The starting design is a nanobody modelled against a HIT domain-containing protein from Actinomycetes. Every structure and every change in binding described here is computed, not measured.

Target: MSAACTFCRIVAGDAPAQVMARWQDAIAIVPLSPVTEGHVLVIPTVHVVDATEDPRVAGVVMQCAAEYAASVGGALNLITSKGREATQTVFHLHIHVVPRAAADGLPLPWTPQQEQRTA

Starting nanobody: QVQLVESGGGLVQAGGSLRLSCAASGFTVRGYSAYWYRQAPGKEREWVAAIIGPGDRIRYADSVKGRFTISRDNAKNTVYLQMNSLKPEDTAVYYCNVLKRVSRGISLAYWGQGTQVTVSA

Residues are numbered sequentially along each chain, without an antibody numbering scheme. The nanobody's CDR3 loop lies along a target strand, with S107 and A109 making backbone-to-backbone hydrogen bonds to target R22 and M20. Beside them, I106 rests on target W23 and L108 on target Y68.

Binder Y35 and L99 meet target V19, while framework residues Y37, W47 and W111 cover the loop from target P16 to V19. In CDR2, R57 and R59 reach target A12 to D14. Each round mutates the best nanobody so far, called the running best.

Round 1 makes I106Y in CDR3, where the isoleucine lies against target W23. The variant's affinity is estimated to be higher than that of the starting design, and it becomes the running best.

The tyrosine keeps the W23 contact and reaches E67 and S71 on a target helix, hydrogen bonding to S71. Elsewhere, binder N97 gains a hydrogen bond to the backbone of target V19, and binder S103 bonds to target E67. A ring with a polar tip seems well suited to a spot between a tryptophan and a serine.

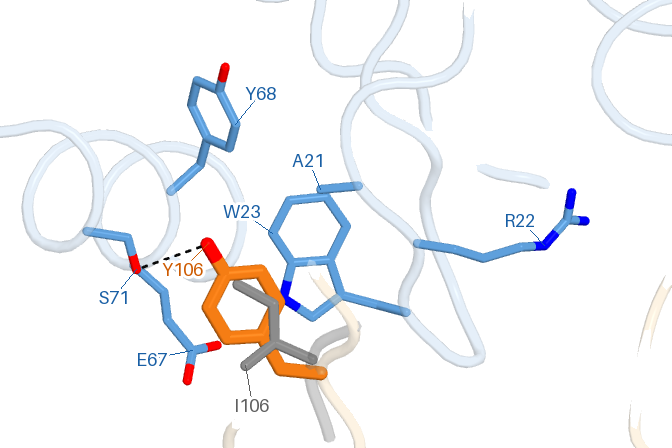
I106Y, with the old side chain in gray, the new one in orange and target residues, including W23, E67 and S71, in blue. In every panel, a dashed line is a polar contact in that particular model; the text goes by what most predictions agree on, which may be fewer bonds.

Round 2 combines R57W/S103Y/G105W. R57 hydrogen bonds to the backbone of target A12, S103 bonds to target E67, and G105 grazes target R22, W23 and Q24. Predicted binding moves sharply downward, and the set is dropped.

The variant cannot be placed reliably on the target. Lost hydrogen bonds or crowding by the large rings could be responsible, but no single mutation can be blamed.

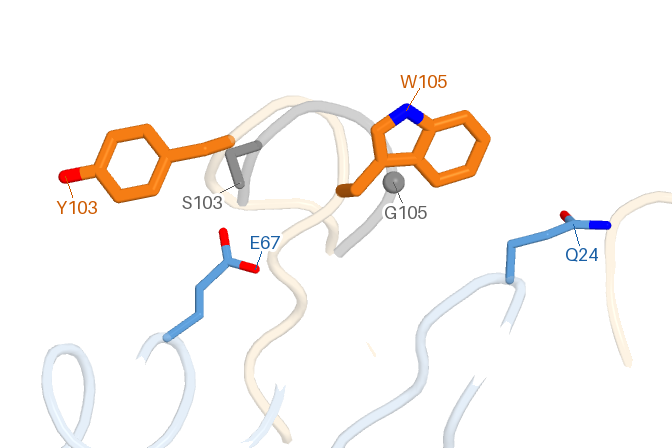
G105W and S103Y laid onto the earlier design's pose, beside target Q24 and E67.

Round 3 tries Y35R, replacing the CDR1 tyrosine that sits against target V19. In the prediction, binding is severely impaired, so the running best stands.

No dependable bound arrangement emerges. Trading a ring for a flexible, charged chain beside a valine may be costly, at least in this sequence background.

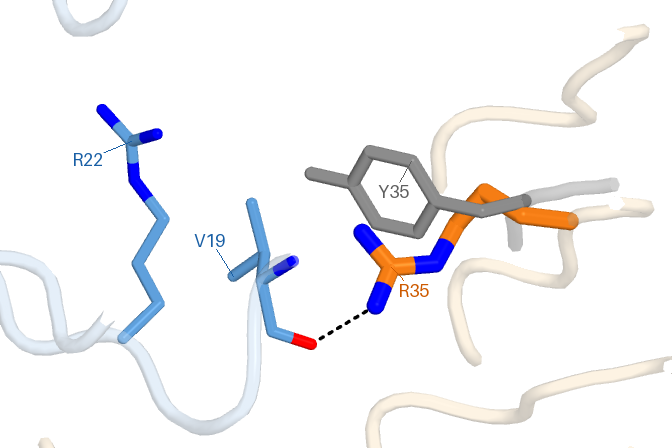
Y35R with target V19 and R22.

Round 4 tests G105N, at the CDR3 glycine that skims target R22, W23 and Q24. The mutation is expected to leave the nanobody binding about as tightly, and it is not adopted.

The asparagine brushes the same residues just as lightly. There appears to be room for a small polar side chain, but little for it to do.

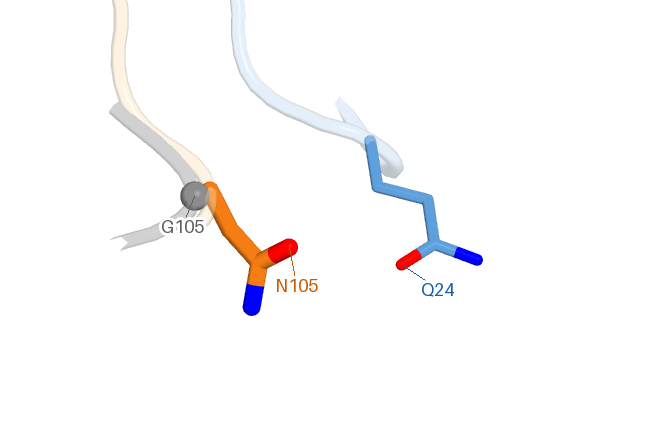
G105N beside target Q24.

Round 5 makes Y32R/Y35R/G105N. Y32 in CDR1 has no lasting target contact, Y35 leans on target V19, and G105 is at the edge of target R22 to Q24. This variant's estimated affinity is higher than that of the running best, and all three mutations are carried forward.

R32 makes no stable contact either, R35 lies against V19, and N105 stays peripheral. Binder S103 loses its hydrogen bond to target E67. These contacts do not explain the gain. Alone, Y35R is strongly unfavorable and G105N neutral, so the effects seem to depend on one another, and Y32R has no separate test.

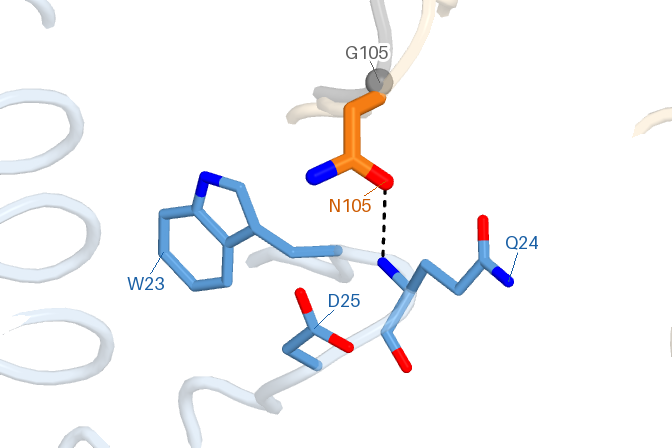
G105N with target W23, Q24 and D25.

Round 6 introduces A109S. This CDR3 alanine nestles against target M20 and pairs with its backbone. The computed direction for binding is downward, so alanine stays.

Serine preserves those contacts and adds hydrogen bonds to the backbone of target V19 and M20. Binder L99 picks up target A21, but binder N97 loses its bond to V19. The hydroxyl may be competing with N97, and burying a polar group means stripping away its water, a cost that new hydrogen bonds do not always repay.

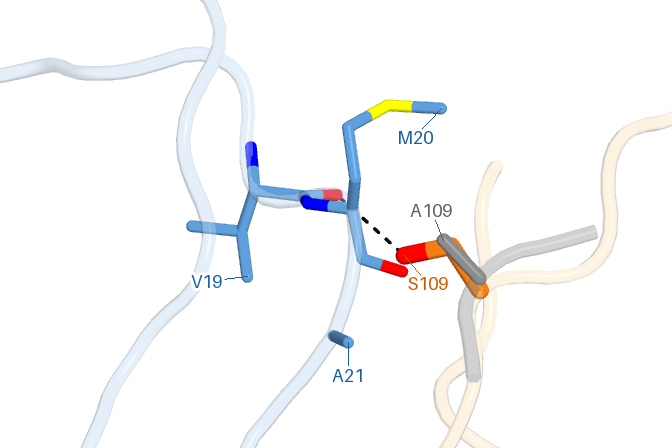
A109S with target V19, M20 and A21.

Round 7 makes L108S, at the CDR3 leucine that rests on Y68 of the target helix. Modelled binding is heavily impaired, and the mutation is discarded.

The nanobody no longer has a convincing position on the target. Serine is probably too short and polar to replace leucine's hydrophobic contact with the ring.

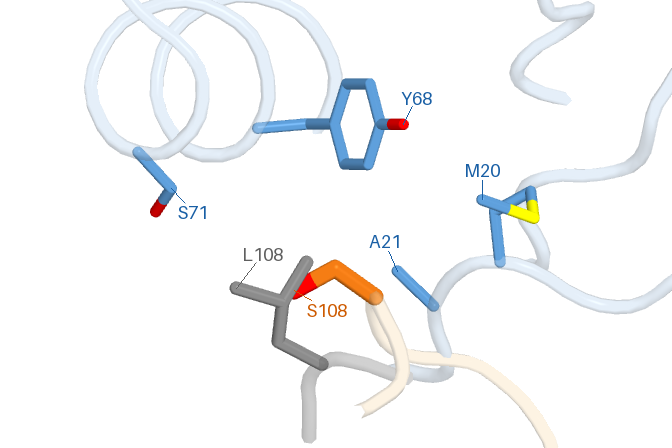
L108S laid onto the earlier design's pose, with target M20, A21, Y68 and S71.

Round 8 turns to CDR2 with R59Y. In the starting design this arginine forms a salt bridge with target D14, but in the running best it only brushes target G13. The mutation is predicted to leave the nanobody binding less tightly, so R59 remains.

The tyrosine finds no consistent partner. Losing positive charge near D14 might matter, though the contacts offer no clear explanation.

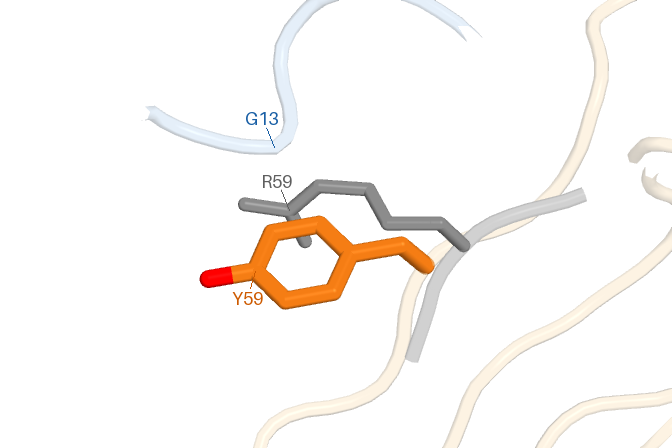
R59Y near target G13.

Round 9 combines N105I/S107W/A109W. N105 lightly touches target R22 to Q24, while S107 and A109 pair with the backbone of target R22 and M20. Affinity is estimated to be far below that of the running best, and none of the three is kept.

No trustworthy complex forms in the computation. Backbone pairing needs the chains close together, and bulky tryptophans could push them apart, although the individual effects cannot be separated.

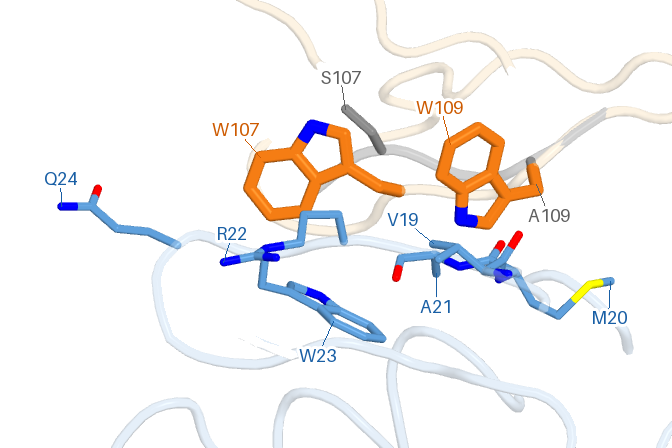
A109W and S107W laid onto the earlier design's pose, along target V19 to Q24.

Round 10 tries N97F/Y106H/A109V, all in CDR3. N97 hydrogen bonds to the backbone of target V19, Y106 engages target W23, E67 and S71, and A109 sits on target M20. Predicted binding heads steeply downward, leaving the running best in place.

The variant's placement is too uncertain to read contacts from. Phenylalanine cannot make asparagine's side-chain hydrogen bond, histidine has less reach than tyrosine, and valine adds bulk beside the paired backbone. Any of these could contribute.

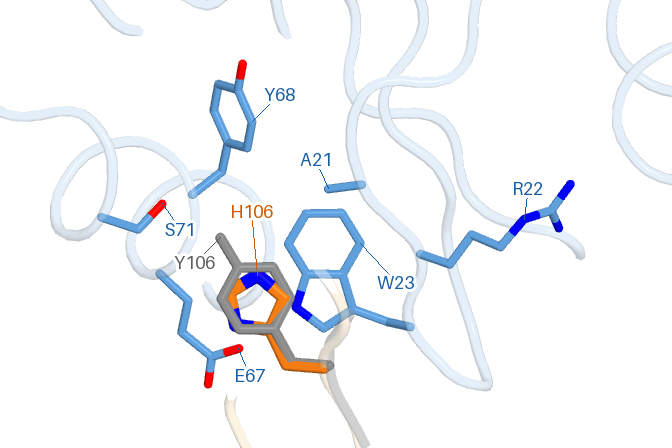
Y106H with nearby target residues, including W23, E67 and S71.

Round 11 makes N105F, where the asparagine has only glancing contact with target R22, W23 and Q24. As computed, binding is greatly impaired, and N105 is retained.

Yet the phenylalanine settles against target Q24 and forms a backbone-to-backbone hydrogen bond with it, while binder L99 gains contact with target R22. The contacts do not account for the drop, a reminder that a fuller-looking interface need not be a better one.

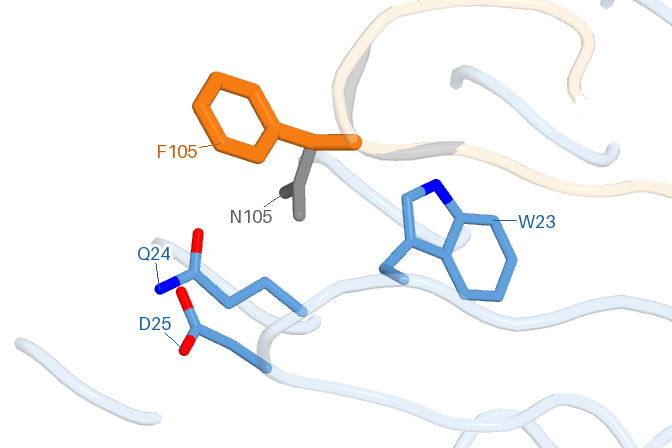
N105F with target W23, Q24 and D25.

Round 12 tests R35L, at the CDR1 arginine lying against target V19. The nanobody is expected to bind much less tightly, so the arginine stays.

There is no reliable bound structure to inspect. Leucine looks like a natural partner for valine, but hydrophobicity alone is apparently not enough. Tyrosine and arginine each serve here in a particular background, which suggests that reach and neighboring residues both matter.

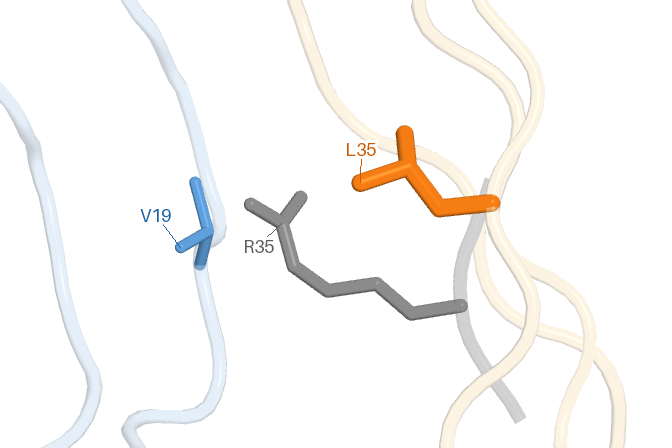
R35L beside target V19.

Round 13 introduces L99V, shortening a CDR3 side chain that also touches target V19. Estimated affinity is lower than that of the running best, and the mutation is set aside.

The valine has no persistent target contact, and the interface shifts around it. Binder R35 loses target V19, and binder Y37 loses its hydrogen bond to target A17 and its contact with Q18. New contacts appear between binder E44 and target P16, binder L108 and target S71, and binder W111 and the backbone of target V19. Leucine's extra length may help keep this whole patch seated.

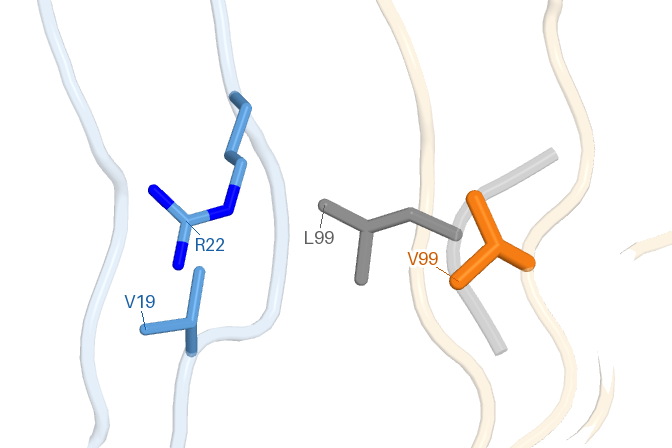
L99V with target V19 and R22.

Round 14 makes S33D, at a CDR1 serine with no regular partner on the target. The predicted direction for binding is upward, and the variant becomes the running best.

The aspartate forms a salt bridge with target R22, whose backbone is already paired with CDR3. The gain likely comes from matching that arginine's charge using a position with no target contact to give up.

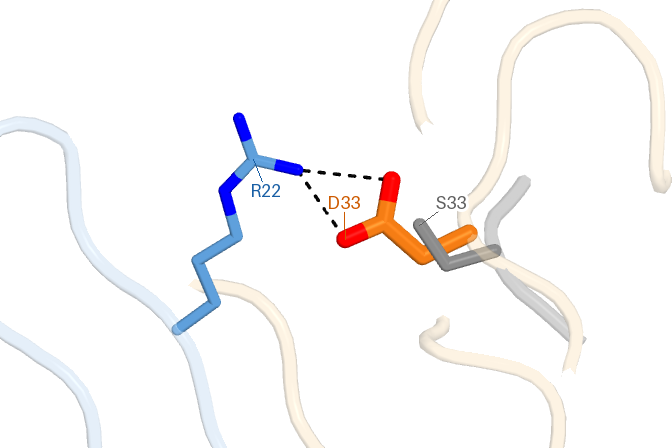
S33D with target R22.

Round 15 tries V102I, at a CDR3 valine that makes no sustained contact with the target. Modelled binding is essentially unchanged, and the running best keeps its valine.

Isoleucine does not engage the target either, so its extra carbon presumably has nothing to act on.

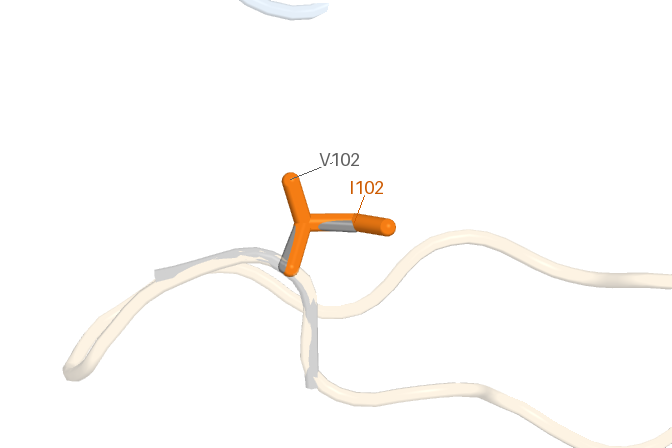
V102I, with no target residue close enough to be drawn.

Round 16 makes S107T, at the CDR3 serine whose backbone pairs with target R22. The mutation is predicted to leave the nanobody binding far less tightly, and serine is kept.

The variant has no well-defined position on the target. Threonine adds only a methyl group, but branching so near the backbone may crowd the pairing or alter the loop's shape.

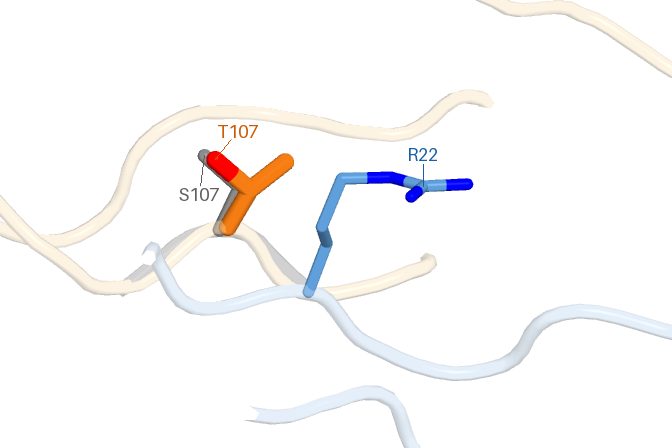
S107T laid onto the earlier design's pose, beside target R22.

The best design overall is the one from round 14, carrying Y32R/S33D/Y35R/G105N/I106Y. Its predicted binding is far better than that of the starting design, though confidence in the modelled interface is only moderate.

Final nanobody: QVQLVESGGGLVQAGGSLRLSCAASGFTVRGRDARWYRQAPGKEREWVAAIIGPGDRIRYADSVKGRFTISRDNAKNTVYLQMNSLKPEDTAVYYCNVLKRVSRNYSLAYWGQGTQVTVSA

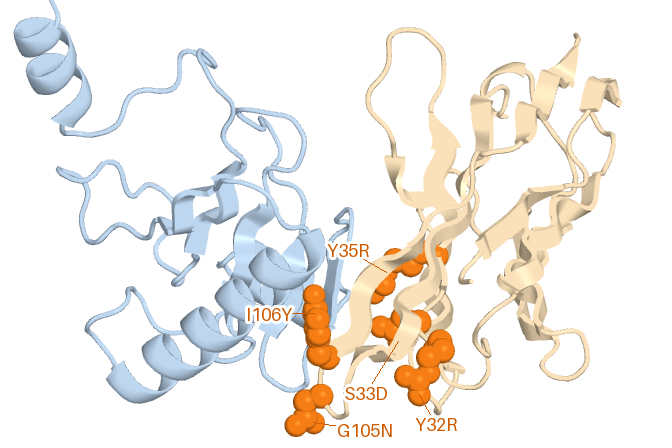
The whole final complex, with the target in pale blue, the binder in pale orange and the side chains that differ from the start as orange spheres.

Against this target, the predictions favor a CDR3 that pairs with the backbone of target M20 and R22 through small residues, serine at 107 and alanine at 109. Larger side chains alternate with them: tyrosine at 106 spans target W23, E67 and S71, and leucine at 108 covers target Y68.

Around target V19, they favor a full-length leucine at binder position 99 and a hydrogen-bonding asparagine at 97, with framework Y37, W47 and W111 lining target P16 to M20. Aspartate at binder position 33 complements target R22. Arginine at 35 is favored only in the company of R32 and N105.

The changes to avoid, by the same predictions, are branching at 107, a hydroxyl at 109, shorter side chains at 99 or 108, leucine at 35, tyrosine at 59 and a large ring at 105. Extra bulk at 109 also looks risky, though it appears only alongside other mutations.